The starting design was a nanobody modelled with all three CDR loops against its target, [ribosomal protein bS18]-alanine N-acetyltransferase from Rhodobacterales. Every structure and outcome here was computed, and none was measured.

Target sequence: MTPEALAALTHRAYRHLTPWSAAQFSQSLSNPHSLLATTEHAFVLGQIIVDEAEILALATDPDRQRTGEASRALTAFHTQAAARGATRVFLEVAAANDAARAFYSGQGYTRVGLRRAYYPRPDGTRDDAVIMSRSLP

Starting nanobody: EVKLVESGGGLVQPGGSLRLSCAASGSTFILSRMGWYRQTPGKQRDLVADITVLGITNYGDSVKGRFTISRDNTKNTVYLQMNSLKPEDTAVYYCYGDLLARIEYWGQGTQVTVSS

Here is the predicted structure of the unmutated complex.
């Protein structure tokens, strides 16, 4: 999937967040630590440092949600990260984002940390960032 | 190991501006979330601003609209432009980095004093 295609997908998927440009994707993908896993309608972008990985972004085409595209992209990411030697994966998610937390819990992730009052919310309050992790394979 | 060196602090009048810089040694800067916390005596460190690996910015409520964080990956440097400074902004400002959402590293801090 090209940087232009990734940008187009995030424009369609990120209804409430600022999407990345094709140039930002291109710059991120030029980094040798980067790992991009894709399906036809979803992607996971992360980075691998020695034996650990971090997920930086995950997006699914809104017309393909609940079809398993996100799960397949994440499985592909885990497989490729493990092939590069990663034994653990970390990510952050807003504490109030119940759907994302449930999704990652269903993928074997557990909470391992917290950043208090990190994300701004529309109502003027702040939400915690939950740090989740799982082992690989 | 990453070492962070802050510069640009000092004394400034209310309404004035300062630009803080934080130079990082080591190869992990482009892989790290970078940012600034500040601390006044007897209080916990408060988030001022950070910027993710992907360039997404986040600001503390008291500085939003007045402060701007940026990063230059070619210089391994993160900047904090501070405008419309108030006496309440007086603090030690710490540069920090966060690798893999679990490894934090900190500078030694630079004093900013806003006083007439």
């Amino acid at each position: 999937m090209t940087p232009e295609a990734l940008a187009a997908l995030t424009h369609r998927a990120y209804r409430h967040l600022t999407p990345w440009s094709a140039a930002q994707f291109s710059q991120s993908l030029s980094n040798p630590h980067s790992l991009l896993a894709t399906t036809e309608h979803a992607f996971v972008l992360g980075q691998i440092i020695v034996d650990e990985a971090e997920i930086l972004a995950l997006a699914t085409d809104p017309d393909r949600q609940r079809t398993g595209e996100a799960s397949r992209a994440l499985t592909a990411f885990h497989t490729q990260a493990a092939a590069r030697g990663a034994t653990r994966v970390f990510l952050e998610v807003a504490a109030a984002n119940d759907a994302a937390r449930a999704f990652y819990s269903g993928q074997g992730y557990t909470r391992v940390g917290l950043r208090r009052a990190y994300y701004p919310r529309p109502d003027g309050t702040r939400d915690d960032a939950v740090i989740m992790s799982r082992s690989l394979p | 190991e990453v070492k962070l060196v802050e510069s640009g602090g000092g004394l400034v009048q209310p309404g004035g501006s300062l630009r803080l810089s934080c130079a990082a040694s080591g190869s992990t800067f482009i892989l790290s979330r970078m940012g600034w916390y500040r601390q006044t005596p007897g209080k916990q460190r408060d988030l001022v601003a950070d910027i993710t690996v992907l360039g997404i910015t986040n600001y503390g409520d008291s500085v939003k609209g007045r402060f701007t964080i940026s990063r230059d990956n070619t210089k391994n440097t993160v900047y904090l432009q501070m405008n419309s400074l108030k006496p309440e902004d007086t603090a030690v400002y710490y540069c920090y980095g966060d690798l893999l959402a679990r490894i934090e590293y900190w500078g030694q801090g630079t004093q900013v004093t806003v006083s007439s």

With residues numbered sequentially along each chain, CDR1 laid L31 against target H33, Q47 and I49, while its R33 bonded to target E92 and Y118. CDR2 set L54 against target W20, L45 and L56. CDR3 rested L99 and L100 on target I49 and paired R102 with target E52. This was the first baseline, the best design so far, on which edits were made and judged.

## Design 1: L31F+R33G

Predicted affinity after L31F+R33G turned out lower. Neither new residue kept a steady contact, and the pose shifted. Glycine could not replace the arginine's salt bridge to target E92 or hydrogen bond to target Y118, and binder L47 and D50 also left that tyrosine. Either edit could have been responsible.

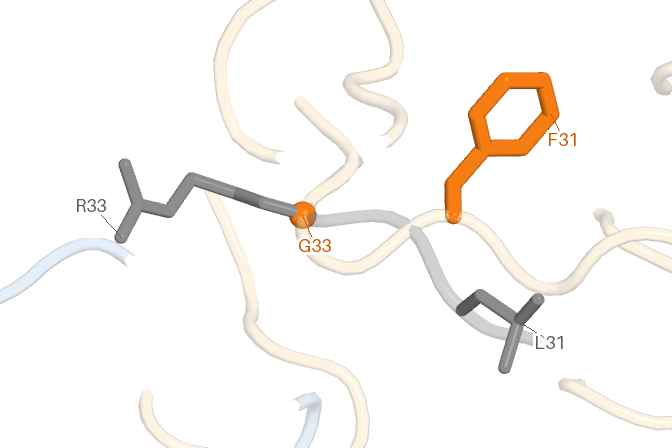
L31F+R33G, with the old binder laid onto the new pose, old side chains gray and new ones orange; target residues, blue in other close-ups, are too distant to draw. Throughout, dashed lines are the polar contacts of just the one model drawn; only those that persist from model to model count as bonds in the text.

## Design 2: L31N+L54W

L31N+L54W sharply lowered predicted affinity. The nanobody could no longer be placed reliably, leaving no new contacts to read. Both leucines had lain against partly or wholly nonpolar surfaces, so a polar asparagine, a bulky tryptophan or both may have fitted poorly.

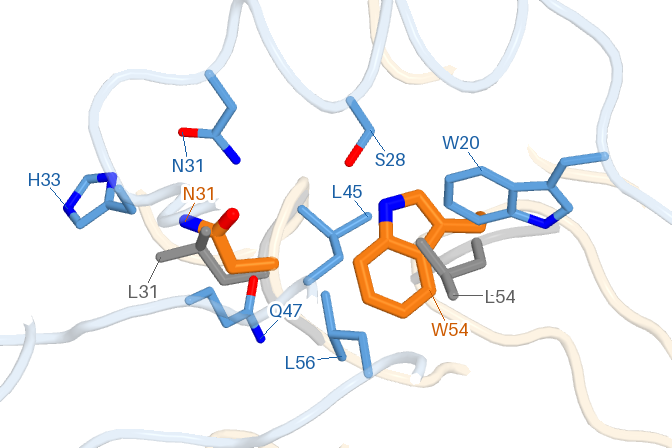
L31N+L54W laid onto the earlier pose, with target W20, S28, N31, H33, L45, Q47 and L56.

## Design 3: R102N

The R102N form was predicted to grip the target far less tightly. The arginine had both paired with target E52 and lain against target F90, and without it no dependable pose emerged. Short, neutral asparagine probably supplied neither the charge nor the nonpolar reach.

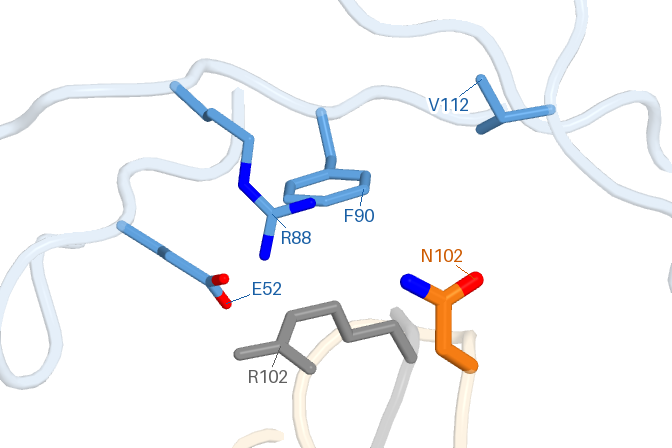
R102N with target E52, R88, F90 and V112.

## Design 4: A101G

A101G was likely a wash for predicted affinity, and the baseline stayed. The alanine had rested on target E92, whereas glycine only grazed target R115 and I131. Binder L100 also lost target A53. The methyl group apparently contributed little.

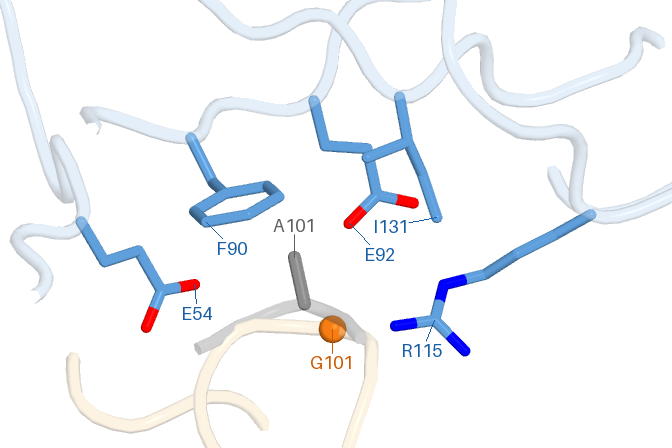
A101G with target E54, F90, E92, R115 and I131.

## Design 5: T52N+R102F

For T52N+R102F, predicted affinity was marked down. Binder position 52 had no steady contact before or after. The phenylalanine retained target F90 but gave up the salt bridge to target E52, and the pose shifted. Losing that charge pair plausibly hurt, though the edits were not separated.

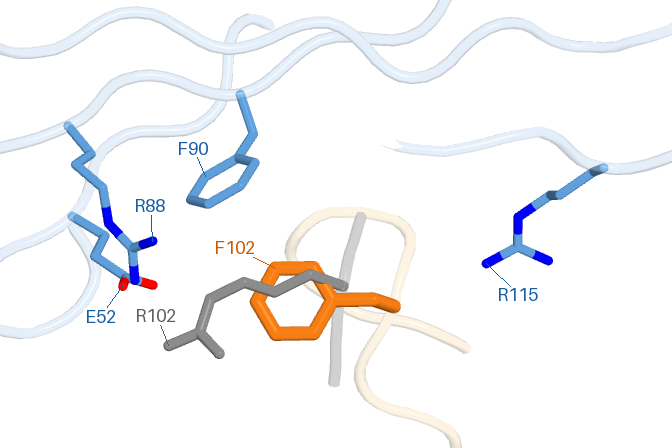
R102F with target E52, R88, F90 and R115.

## Design 6: R33E+L100S

Computed affinity after R33E+L100S came out far lower, with no trustworthy pose. In the old arrangement, glutamate would have faced target E92, turning attraction into repulsion. Serine would have lacked the leucine's bulk against target I49, E52 and A53. Either could explain the drop.

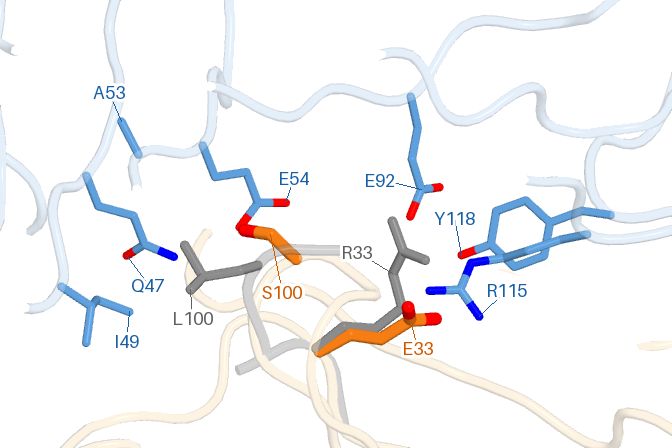
R33E+L100S laid onto the earlier pose, with target Q47, I49, A53, E54, E92, R115 and Y118.

## Design 7: I30W+L54F

I30W+L54F raised predicted affinity, and both edits entered the baseline. The isoleucine had only brushed target N31. Tryptophan spread across target W20, S28, N31, S34, Q47 and L56, with a backbone hydrogen bond to target Q47. Phenylalanine kept target W20 and L45 and reached target T10, Y14, F25 and A57, an aromatic-rich pocket suited to a flat, nonpolar ring.

The pose shifted, with binder T28 and F29 taking over target H33 from binder L31. Better filling of the surface probably explained the gain, which belonged to the pair.

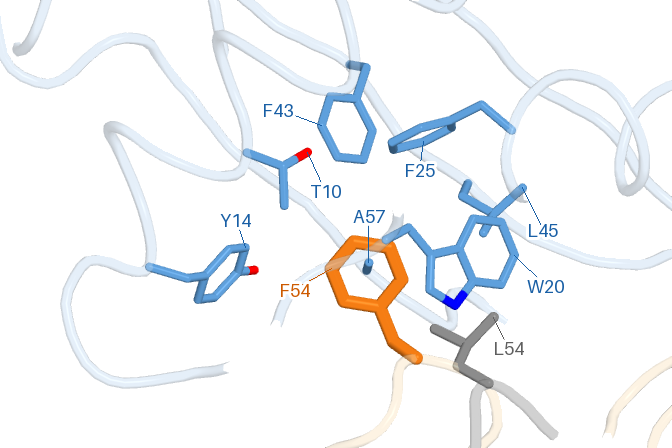
L54F with target T10, Y14, W20, F25, F43, L45 and A57.

## Design 8: F54D

The F54D form was expected to hold the target far more weakly. Aspartate still touched target W20 and hydrogen-bonded to target S28, but left the rest of the pocket. Burying a charge among nonpolar groups is costly, and the new bond apparently could not repay the lost packing.

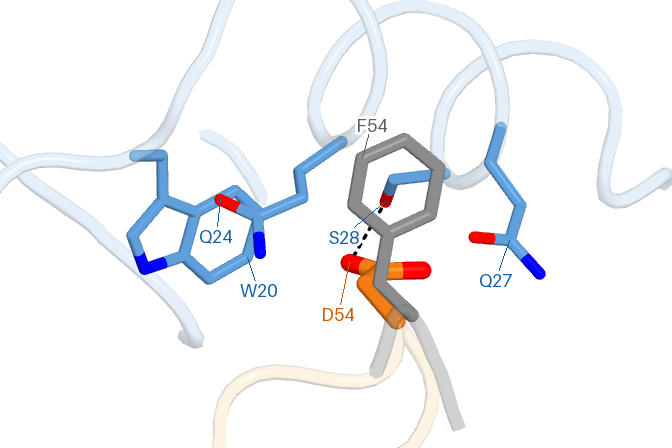
F54D, with the old binder laid onto the new pose, beside target W20, Q24, Q27 and S28.

## Design 9: R33Q

R33Q was likely a large setback for predicted binding. The arginine had formed a salt bridge with target E92 and hydrogen bonds with target Y118 and Y119. With glutamine, no reliable placement was found. Glutamine can still donate hydrogen bonds, which suggested that this position needed arginine's charge, its length or both.

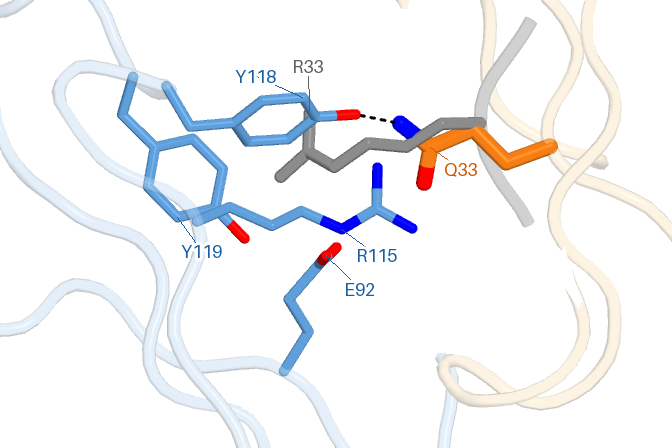
R33Q with target E92, R115, Y118 and Y119.

## Design 10: F54L+R102V

Predicted affinity was down for F54L+R102V. In the pocket, leucine reached only target W20 and A57. Valine stayed on target F90 but could not keep the arginine's salt bridges to target E52 and E54. Both edits thinned the interface, so their shares of the loss remained unknown.

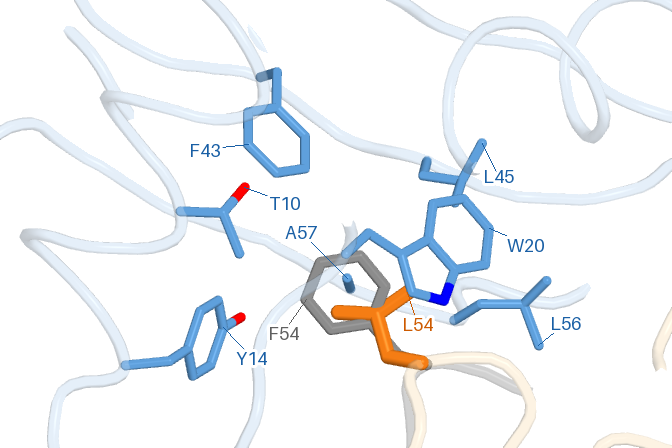
F54L with target T10, Y14, W20, F43, L45, L56 and A57.

## Design 11: W30I+A101R

Modelled affinity after W30I+A101R turned out much lower. The new arginine formed salt bridges with target E54 and E92, but isoleucine merely skimmed target N31. The pose shifted, restoring the early contacts of binder L31 at the expense of binder T28 and F29. Losing the tryptophan may have outweighed the new charge pairs, or the arginine may itself have disturbed the fit.

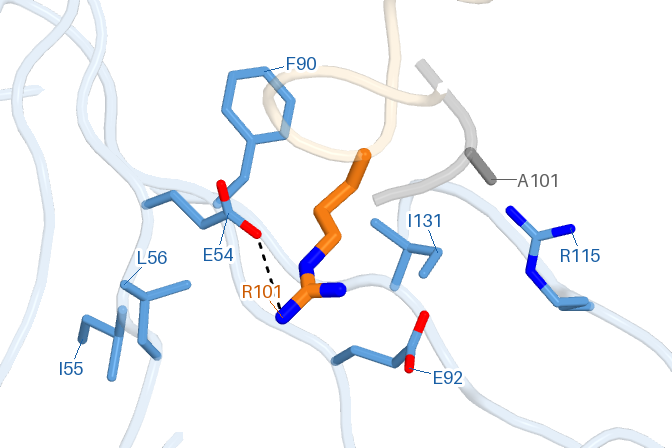
A101R with target E54, I55, L56, F90, E92, R115 and I131.

## Design 12: Y59F

Y59F lowered predicted affinity, although the backbone hydrogen bond to target R126 survived. Elsewhere, binder R33 lost target Y119 and binder V53 lost target L56, while binder L100 gained contacts. These scattered changes did not clearly explain why removing a hydroxyl mattered.

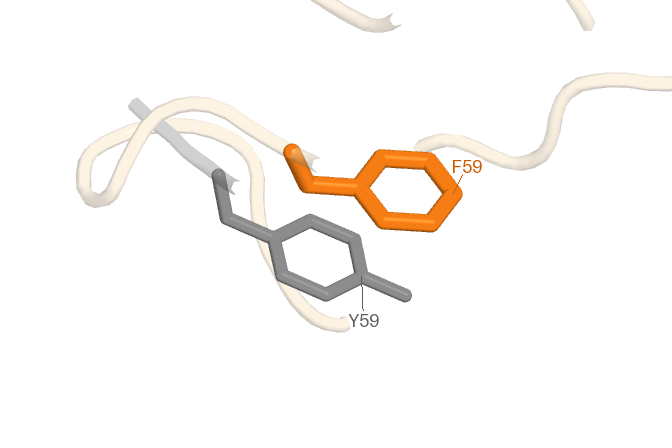
Y59F, with no target residue near enough to draw.

## Design 13: D50R+L100I

The D50R+L100I form was predicted to grip less tightly. Arginine kept the aspartate's contact with target Y118 and paired with target E92, but brought positive charge near target R115. Isoleucine traded target F90 and L91 for target I49 and E52. In the shifted pose, binder W30 lost target S28 and L56. Repulsion or disturbed packing could have caused the decline.

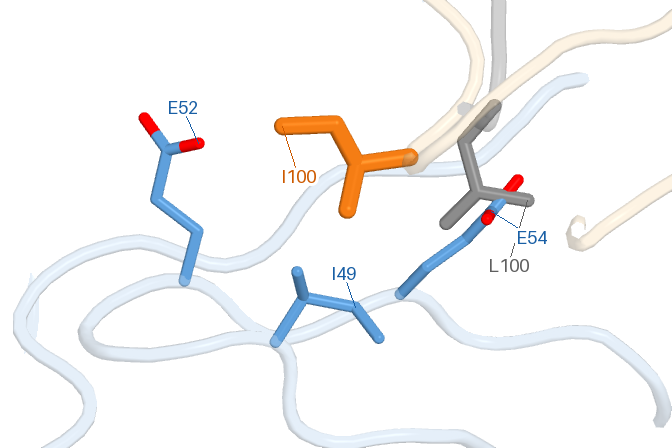
L100I, with the old binder laid onto the new pose, beside target I49, E52 and E54.

## Design 14: S32N+Y59N

S32N+Y59N was likely an improvement in predicted binding, and both edits joined the baseline. Binder N32 kept the serine's hydrogen bond to target E54 and added packing against target E54 and L56, perhaps because the larger amide filled more space while staying polar. Binder N59 gave up the backbone bond to target R126 and only grazed target P120. This design alone could not apportion the gain.

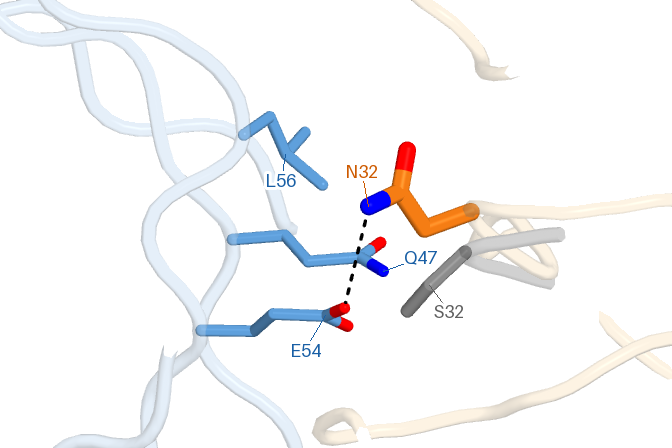
S32N with target Q47, E54 and L56.

## Design 15: L100M

Predicted affinity was essentially flat for L100M, so leucine stayed. Methionine met the same target residues, I49, E52, A53, E54 and F90, and preserved the backbone hydrogen bond to target E54. The site appeared to accept either of these similarly sized nonpolar side chains.

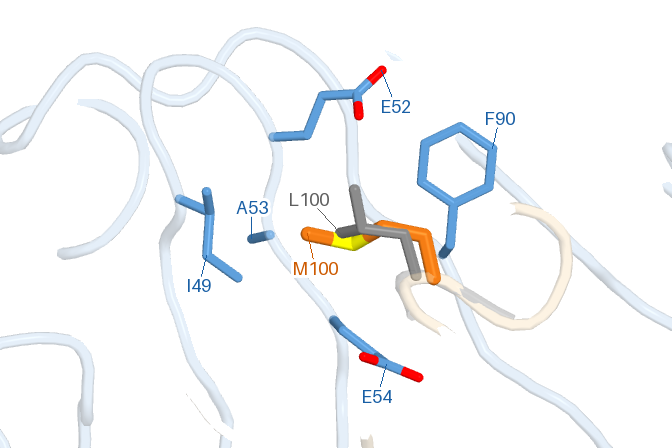
L100M with target I49, E52, A53, E54 and F90.

## Design 16: N32S

Computed affinity after N32S turned out far lower. Serine made no lasting contact where asparagine had held target E54 and L56. The pose shifted, and binder L31 again displaced binder T28 and F29 at target H33. This reversal isolated position 32 and suggested that, with binder N59 present, the asparagine steadied the placement of CDR1.

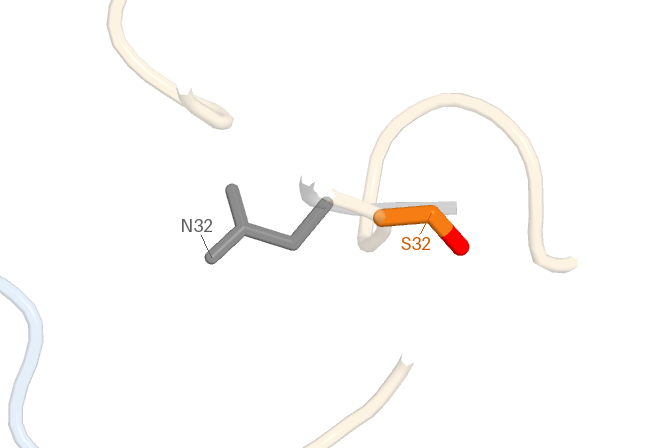
N32S, with the old binder laid onto the new pose and no target residue near enough to draw.

## Design 17: D98T

D98T raised predicted affinity and became part of the baseline. The aspartate had formed a salt bridge with target R115, but it also sat near the negative charges of target E54 and E92. Neutral threonine made only glancing contact with that arginine, so relief from repulsion probably outweighed the lost bridge. Elsewhere, binder F54 gained target P19, while binder W30 and A101 shed some packing.

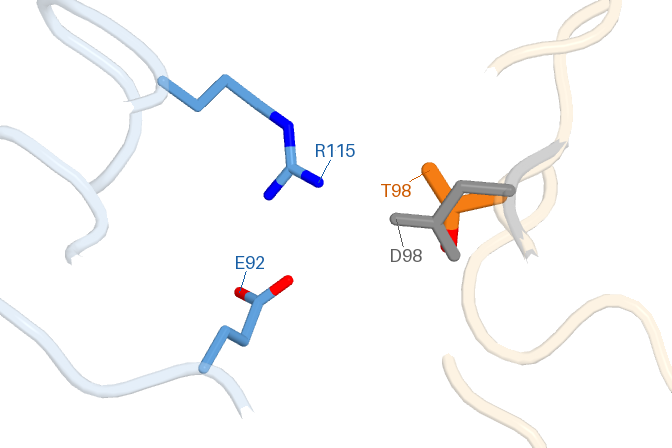
D98T with target E92 and R115.

## Design 18: F29L+R102F

The F29L+R102F form was expected to hold the target less tightly. Leucine kept target H33 and I49, and the new phenylalanine kept target F90 and I131. The evident loss was the salt bridge to target E52, consistent with the other replacements of binder R102, although F29L may also have contributed.

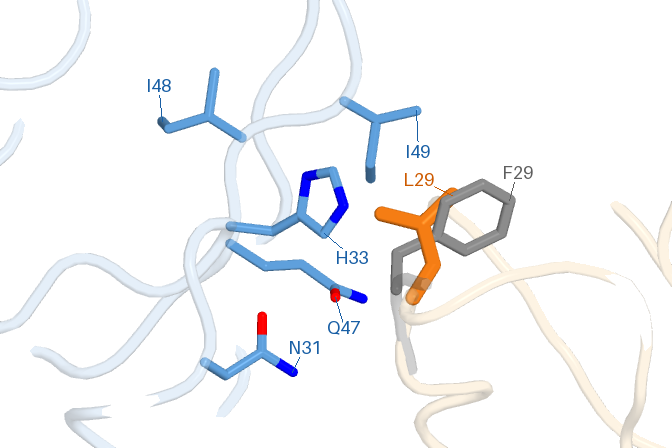
F29L with target N31, H33, Q47, I48 and I49.

## What the predictions favored

Design 17 was the best overall. It carried I30W+S32N+L54F+Y59N+D98T, had a confidently modelled interface, and was predicted to bind far better than the start.

Final nanobody: EVKLVESGGGLVQPGGSLRLSCAASGSTFWLNRMGWYRQTPGKQRDLVADITVFGITNNGDSVKGRFTISRDNTKNTVYLQMNSLKPEDTAVYYCYGTLLARIEYWGQGTQVTVSS

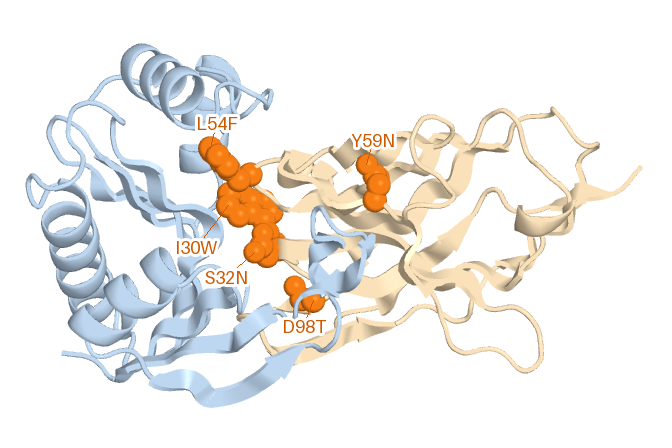
The whole final complex, with the target pale blue, the binder pale orange and side chains that differ from the start as orange spheres.

The predictions favored aromatic anchors at binder positions 30 and 54: tryptophan across target S28, N31, S34 and L56, and phenylalanine in the pocket lined by target Y14, W20, F25 and F43. Asparagine was preferred to serine at binder position 32, beside target L56. Binder F29, L99 and L100 covered target I49 with nonpolar side chains, and methionine served about equally at position 100.

Charge was favored where its surroundings suited it. Binder R33 paired with target E92, and binder R102 with target E52 while lying on target F90. Every design that replaced either arginine fared worse. Binder E104, never varied, paired with target R115, but at binder position 98 a neutral threonine beat an acid close to the target's glutamates.

The predictions argued against putting an acid in the aromatic pocket or removing either arginine and, from paired edits, against returning the anchors to smaller aliphatic side chains. They also discouraged judging a salt bridge without weighing the charges and packing around it.